# Mutating a minibinder against RraB

The starting design is a 74-residue minibinder that sits against the strands and N-terminal helix of its target, the ribonuclease E inhibitor RraB from Duganella. Every structure and binding outcome here is computed, not measured.

Target sequence: MFSNMRKNAPWKVDGPLLWGYFFDGQDRKKLEQLAAELNGKGYGTVGINAQQDKLVLHVEKVETHTPASLDDRDQEFYAVAERYGVFYDGMDVGPAVAPAK

Starting binder: GLRFYRFRYRSERSPVTRRLPVPADIFPPDAPVGTTVPLTFDGEEFIVTLDEDGLPVLTMPATQRFINPDRRPR

In silico complex, binder last:
């Protein structure tokens, strides 16, 4: 991922970027509880929306990652998703936009 | 069957998160790393790039966002 972004992204890879994270589940209350925990850690909630037969929580945060710190974040989110009985299943990244809420 | 990589993205025209399936054979059989293929899905434009790990990465040029394929929990 990072090598691809260094080659092709029109923005700097090593600085603050807007990282998006997606969780899906069947229970809106579980996703809302997860969103609340993540809000306490500085993540903004973009929304919880229905997509076909599931609900998708989309959160985002402006932060800086390296390959190592992103891998740690993935492990953290796999674990927190398991605690809420939901799935961590998506991530994107783009330019930091002042301020995303 | 045919293998697919699935991507989650947010449409600029809708608040709903959507999924885009990309066939695993979208690239030529011997495509080099960094090969790109344009893709239009549901009225939106994407670029699919072959990553150094042999996986596709999706870019939305309009938002400059890079999207990884869906991964299942370990």
């Amino acid at each position: 991922m990072f090598s691809n972004m260094r080659k092709n992204a029109p923005w700097k890879v090593d600085g603050p970027l807007l990282w998006g994270y997606f969780f899906d589940g069947q229970d809106r209350k579980k996703l809302e509880q997860l969103a609340a925990e993540l809000n306490g850690k500085g993540y903004g909630t973009v929304g919880i929306n229905a997509q076909q037969d599931k609900l998708v929580l989309h959160v985002e945060k402006v932060e800086t990652h390296t390959p190592a710190s992103l891998d740690d974040r993935d492990q953290e989110f796999y674990a927190v998703a398991e605690r809420y009985g939901v799935f961590y299943d998506g991530m994107d990244v783009g330019p930091a936009v002042a301020p995303a809420k | 069957g045919l293998r697919f990589y699935r991507f989650r993205y947010r449409s600029e025209r809708s608040p709903v998160t959507r999924r885009l399936p990309v066939p695993a054979d979208i690239f030529p059989p011997d495509a080099p790393v960094g090969t790109t293929v344009p893709l239009t899905f549901d009225g939106e434009e994407f670029i699919v790039t072959l990553d150094e790990d042999g996986l596709p990465v999706l870019t939305m040029p309009a938002t400059q966002r890079f999207i990884n394929p869906d991964r299942r929990p370990r």

The binder's sixth strand runs along the target's Met91 to Gly94, with backbone hydrogen bonds to Met91 and Val93. Its first two strands cover the target's Phe22 and Val56, while an acidic turn meets the target's N-terminus. Each trial mutates the incumbent, the best binder so far.

## Trial 1: histidine in place of Arg71

Arg71, in the binder's tail, forms a salt bridge with the target's Asp74 and a backbone hydrogen bond to Asp89. Following this mutation, the binder is predicted to bind less tightly than the incumbent. The variant cannot be placed reliably, but a shorter, mostly neutral histidine probably gives up the salt bridge.

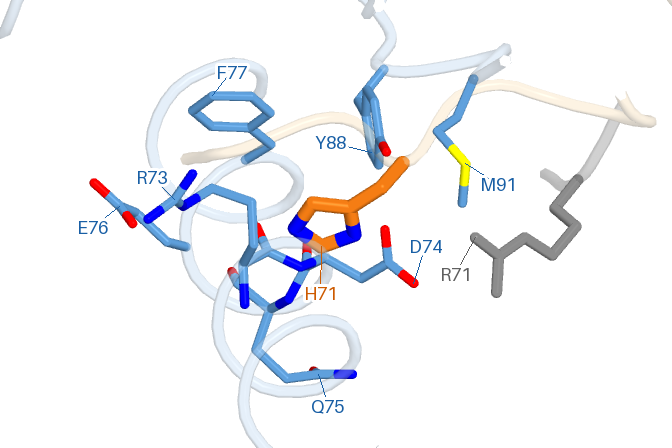
Histidine (orange) in place of Arg71 (gray), with target residues including Asp74 and Tyr88 in blue. The close-ups each come from a single predicted structure, whose polar contacts are dashed; some don't hold up in repeat predictions, and the text doesn't count them.

## Trial 2: methionine in place of Arg71

The same partner of the target's Asp74 now becomes a long, uncharged side chain. For this mutation, predicted binding deteriorates relative to the incumbent. The pose is again uncertain, though the two results together suggest that the positive charge matters. Arg71 stays.

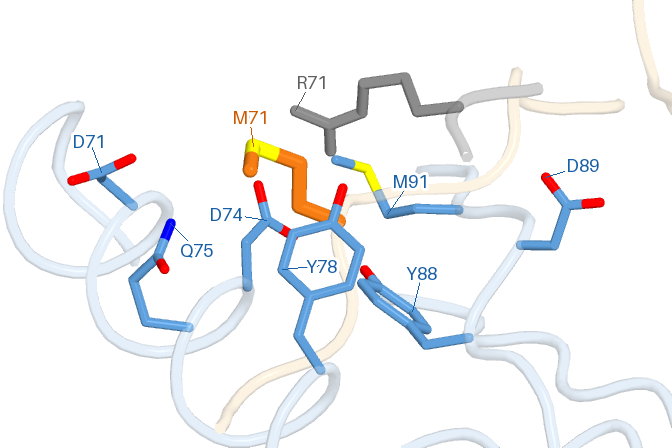
Methionine in place of Arg71, near the target's Asp74, Tyr78 and Asp89.

## Trial 3: leucine in place of Phe66

Phe66, on the sixth strand, nestles among the target's Asn4, Met5, Asn8, Ala9 and Trp11, and pairs its backbone with Val93. With leucine, the binder likely ranks below the incumbent in predicted binding. No dependable pose emerges to show why.

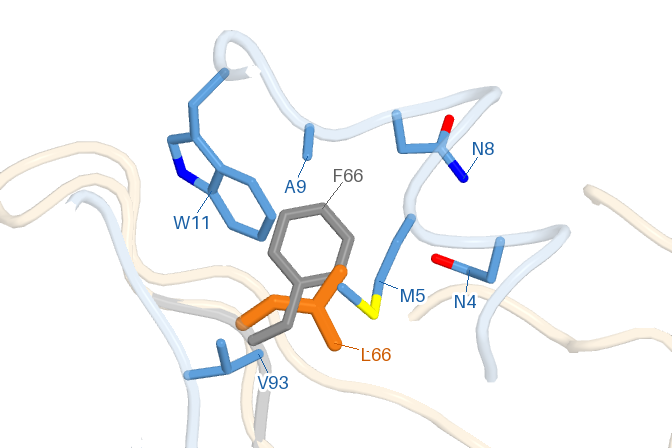
Leucine in place of Phe66, among the target's Met5, Trp11 and Val93.

## Trial 4: isoleucine in place of Phe66

The ring lying against the target's helix and Trp11 now gives way to leucine's isomer. Relative to the incumbent, this makes the modelled interaction neither stronger nor weaker, and Phe66 stays. Isoleucine holds no consistent target contact, so the contacts do not explain why it fares better than leucine.

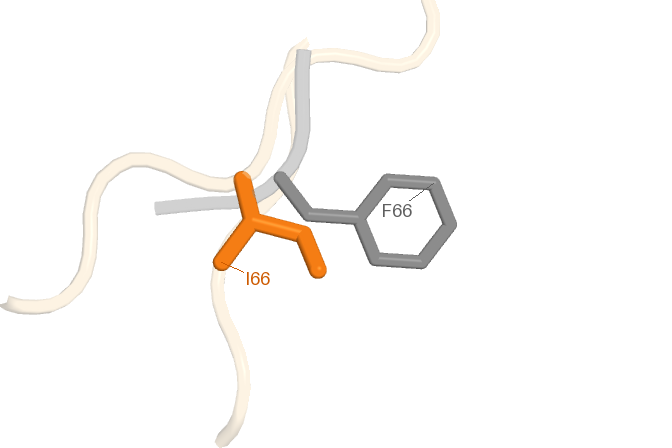
Isoleucine in place of Phe66, with no target residue close enough to draw.

## Trial 5: tyrosine in place of Asn68

Asn68, further along the sixth strand, touches the target's Met1 and pairs its backbone with Met91. Following this mutation, the binder is expected to bind more tightly than the incumbent, and Tyr68 is carried forward.

Tyrosine keeps those contacts, reaches the target's Met5, and hydrogen-bonds to Asn4 and the Met1 backbone. The binder's Asp51 and Glu52 also gain contacts nearby. Aromatic rings sit well against methionine, so fuller packing at the target's N-terminus is a plausible reason.

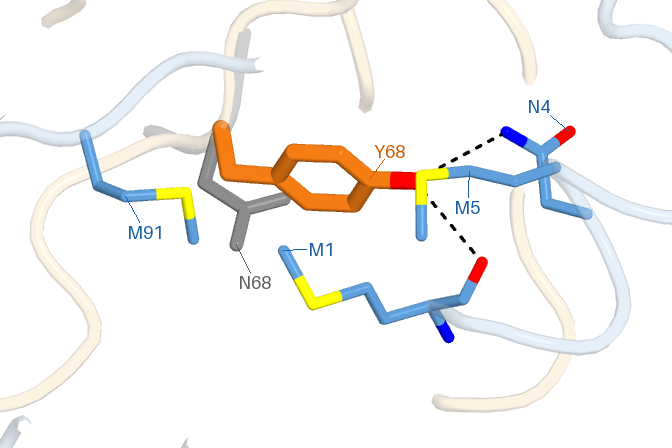
Tyrosine in place of Asn68, beside the target's Met1, Asn4, Met5 and Met91.

## Trial 6: tyrosines in place of Arg8 and Leu55

Arg8, on the first strand, lies across the target's Phe22 and Val56, forms salt bridges with Asp24 and Asp89, and hydrogen-bonds to Gln51. Leu55, on the fifth strand, has no lasting target contact. For this pair, predicted binding improves greatly over the incumbent, and both tyrosines are kept.

Tyr8 rests against the target's Phe22, Asp24, Val56 and Asp89 and hydrogen-bonds to Asp24, while Tyr55 finds no steady partner. Among other shifts, the binder's Arg74 picks up a salt bridge to the target's Asp89, and Tyr68 loses its hydrogen bond to the target's Met1. A ring with a hydroxyl may suit the partly hydrophobic patch under position 8, but neither mutation is tested alone.

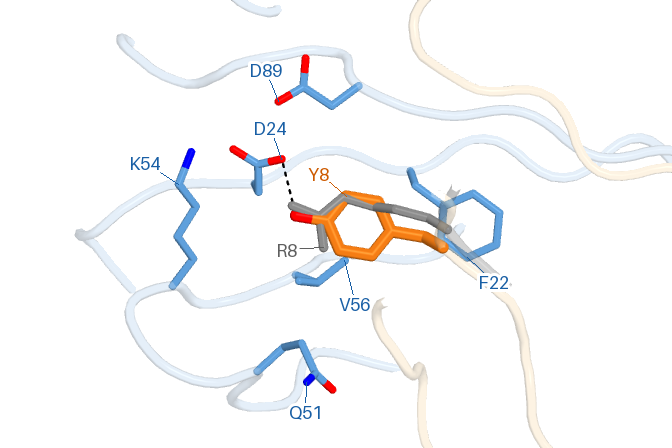
Tyrosine in place of Arg8, over the target's Phe22, Asp24, Val56 and Asp89.

## Trial 7: histidine in place of Arg19, tryptophan in place of Thr63

Arg19, on the second strand, hydrogen-bonds to the target's Gln52 and, through its backbone, Gln51. Thr63, in a loop, grazes the target's Pro95 and Pro99. With both mutations, the binder likely ranks far below the incumbent in predicted binding. Its placement is unresolved. Tryptophan might crowd the prolines, though either change could be responsible.

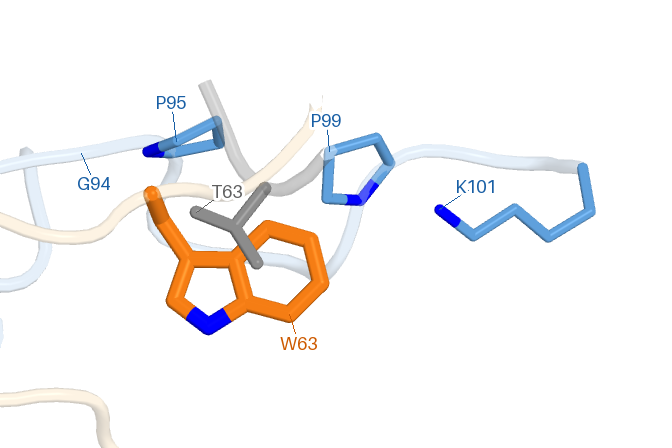
Tryptophan in place of Thr63, near the target's Pro95 and Pro99.

## Trial 8: methionine in place of Arg18, tyrosine in place of Asp70

Arg18, on the second strand, brushes the target's Gln51. Asp70, in the tail, sits against the target's Asp89 despite their like charges. Relative to the incumbent, these mutations make the predicted interaction far weaker. No reliable pose results, and any benefit from removing the repulsion is apparently outweighed.

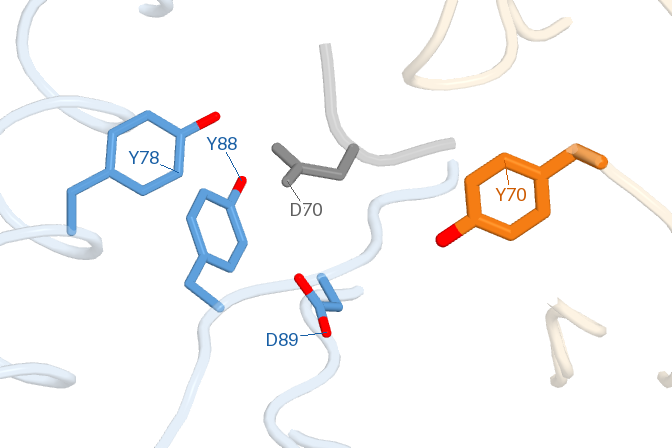
Tyrosine in place of Asp70, near the target's Tyr78, Tyr88 and Asp89.

## Trial 9: isoleucine in place of Val16, leucine in place of Arg65

Val16, on the second strand, only just reaches the target's Asn49. Arg65, on the sixth, forms a salt bridge with the target's Asp92, hydrogen-bonds to the Leu18 backbone and lies along Val93 and Gly94. Following these mutations, the binder is predicted to bind far less tightly than the incumbent. The complex is poorly defined. Leucine can make neither of arginine's polar contacts, which makes it the likelier cause, though unproven.

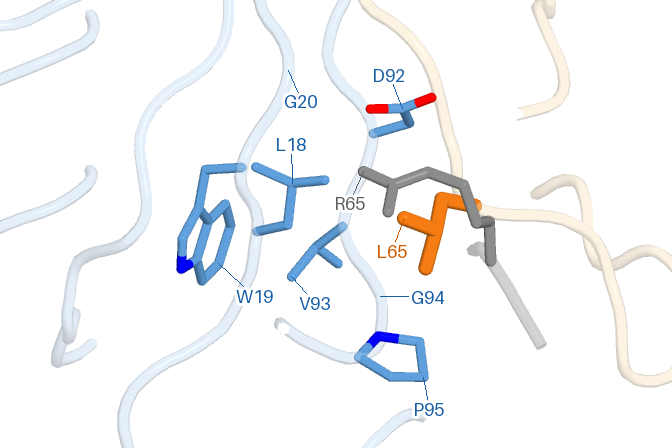
Leucine in place of Arg65, near the target's Leu18 and Asp92.

## Trial 10: phenylalanine in place of Arg18, glycine in place of Ile67

Arg18 skims the target's Gln51, while Ile67, on the sixth strand, leans on the target's Asp92. For this pair, computed binding deteriorates sharply from the incumbent's, leaving no trustworthy pose. Glycine could loosen the strand that pairs with the target, but its effect cannot be separated from phenylalanine's.

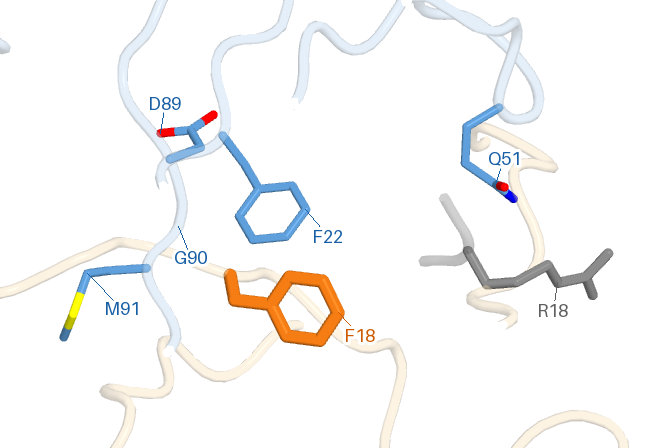
Phenylalanine in place of Arg18, with the target's Phe22, Gln51 and Asp89.

## Trial 11: tryptophan in place of Gln64

Gln64, on the sixth strand, fits against the target's Pro10, Pro95 and Pro99 and makes a backbone hydrogen bond to Trp11. With tryptophan, the binder likely ranks far below the incumbent in predicted binding. Its new contacts are uncertain. Although aromatic rings often stack well on proline, this one may be too bulky for the space.

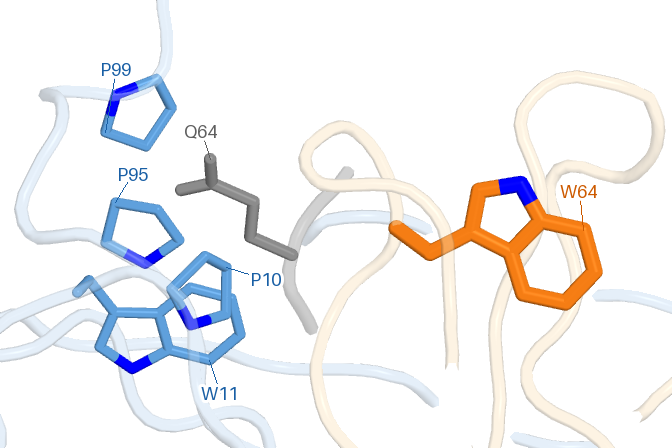
Tryptophan in place of Gln64, among the target's Pro10, Trp11, Pro95 and Pro99.

## Trial 12: valine in place of Thr17

Thr17, on the second strand, rests on the target's Phe22 and Val56 and hydrogen-bonds to Asn49. Relative to the incumbent, valine leaves the modelled interaction about as strong, so Thr17 stays.

The similarly shaped valine keeps the packing but loses the hydrogen bonds. The binder's Arg10 gains hydrogen bonds to the target's Asn49 and His58, which may compensate.

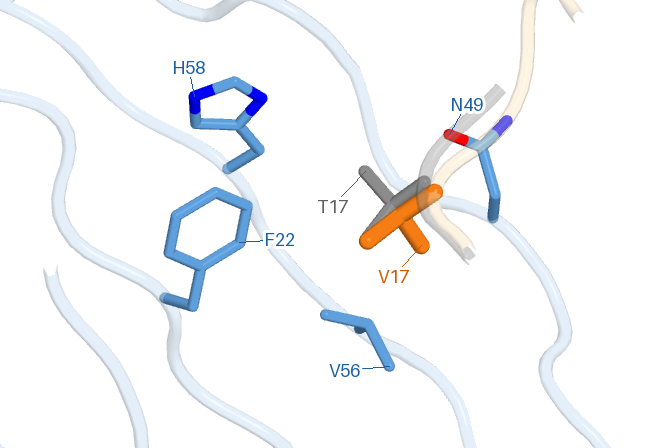
Valine in place of Thr17, beside the target's Phe22, Asn49 and Val56.

## Trial 13: methionine in place of Arg19

Arg19 lies against the target's Gln51 and has hydrogen bonds to it and to Gln52. Following this mutation, the binder is expected to bind about as tightly as the incumbent, which stays. Methionine retains only the packing against Gln51, suggesting that those hydrogen bonds add little.

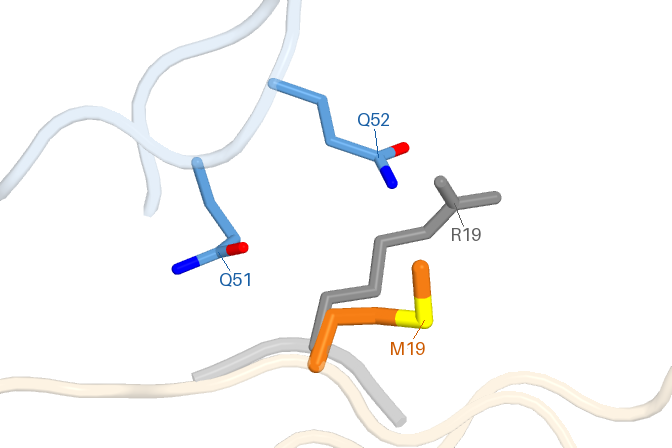
Methionine in place of Arg19, beside the target's Gln51 and Gln52.

## Trial 14: methionine in place of Glu52, valine in place of Thr63

Both positions lie in binder loops. Glu52 hydrogen-bonds to the backbone of the target's Met1, Ser3 and Asn4, and Thr63 lightly meets the target's Pro95 and Pro99. For this pair, predicted binding falls far below the incumbent's, with no clear pose.

Glutamate probably caps the start of the target's helix, which methionine cannot do. However, both trials that change Thr63 fare badly, so that position may matter too.

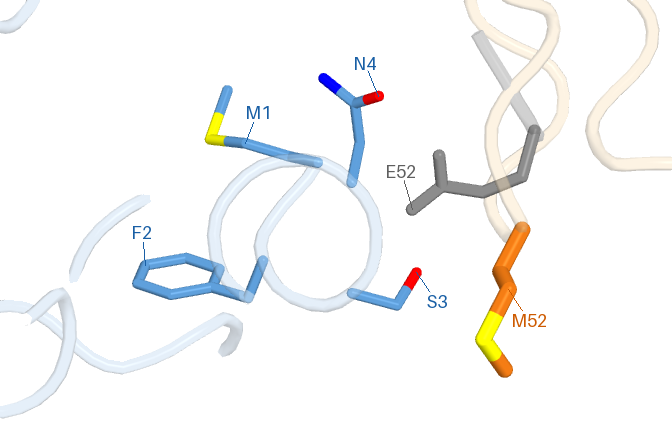
Methionine in place of Glu52, beside the target's Met1 through Asn4.

## Trial 15: arginine in place of Pro15

Pro15, on the second strand, makes no sustained contact with the target. With arginine, the binder likely ranks above the incumbent in predicted binding, and the mutation is carried forward.

Arg15 has no regular partner either, so contacts do not explain the gain. Replacing proline may ease strand formation, or the added charge may suit an acidic target.

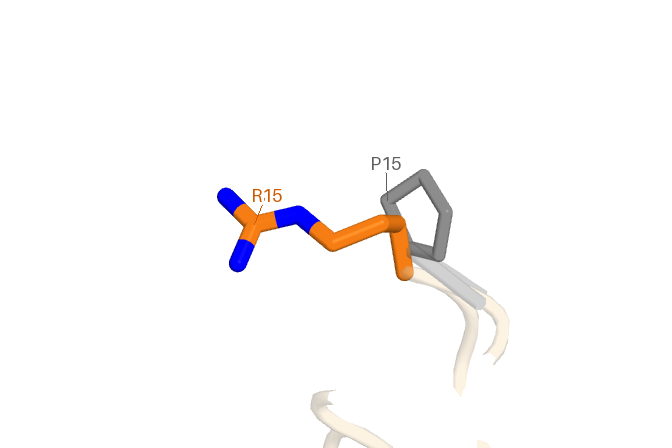
Arginine in place of Pro15, with no target residue near enough to show.

## Trial 16: glutamate in place of Arg65

Arg65 still links the target's Asp92 and the Leu18 backbone. Relative to the incumbent, glutamate makes the predicted interaction far weaker. The variant has no settled placement, but it presumably turns a salt bridge into repulsion. A need for arginine's polar contacts would also fit the earlier result involving leucine.

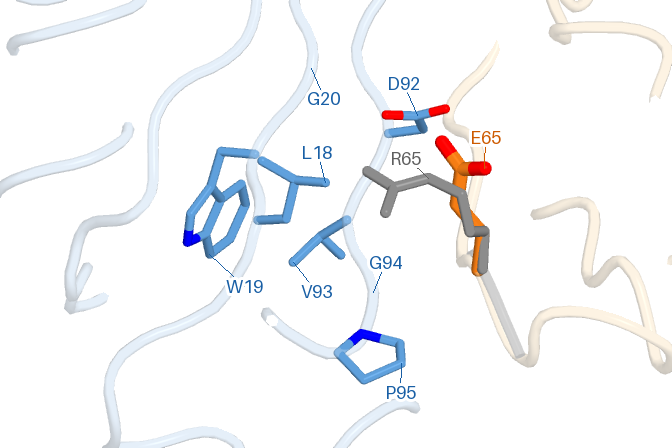
Glutamate in place of Arg65, near the target's Leu18 and Asp92.

## The final design

The best design comes from trial 15, with tyrosines in place of Arg8, Leu55 and Asn68, and arginine in place of Pro15. Its predicted binding is far better than the starting design's, and its interface is modelled with confidence.

Final binder: GLRFYRFYYRSERSRVTRRLPVPADIFPPDAPVGTTVPLTFDGEEFIVTLDEDGYPVLTMPATQRFIYPDRRPR

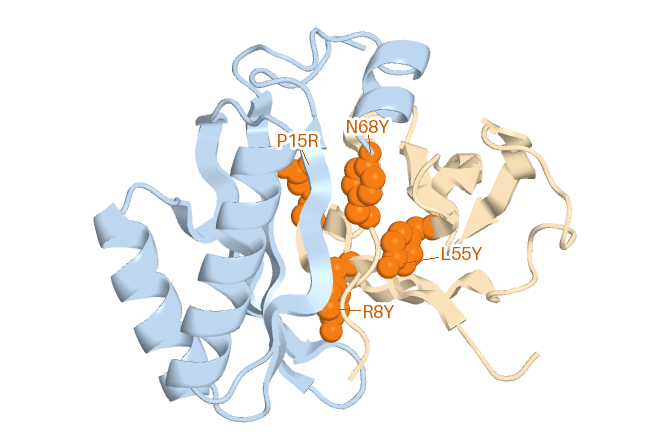
The final complex, with the target in pale blue, the binder in pale orange and the mutated side chains as orange spheres.

## What this target wants

The predictions favor a binder strand that pairs with the target's Met91 and Val93. Along it, they favor arginine at position 65 for the target's Asp92, and tyrosine at 68 for the target's Met1 and Met5. Glutamine at 64 does much better than tryptophan. Phenylalanine at 66 beats leucine, although isoleucine roughly matches it. In the tail, arginine at 71 suits the target's Asp74.

Over the target's Phe22 and Val56, the favored design has tyrosine at binder position 8, tested only alongside Tyr55, and a small branched residue at 17. Position 19 tolerates methionine, and arginine outperforms proline at 15.

The predictions argue against reversing the charge at binder position 65, removing it at 71, or adding a bulky ring at 64. Keeping the binder's Arg18, Glu52, Thr63, Ile67 and Asp70 also looks prudent, though that evidence comes only from paired mutations.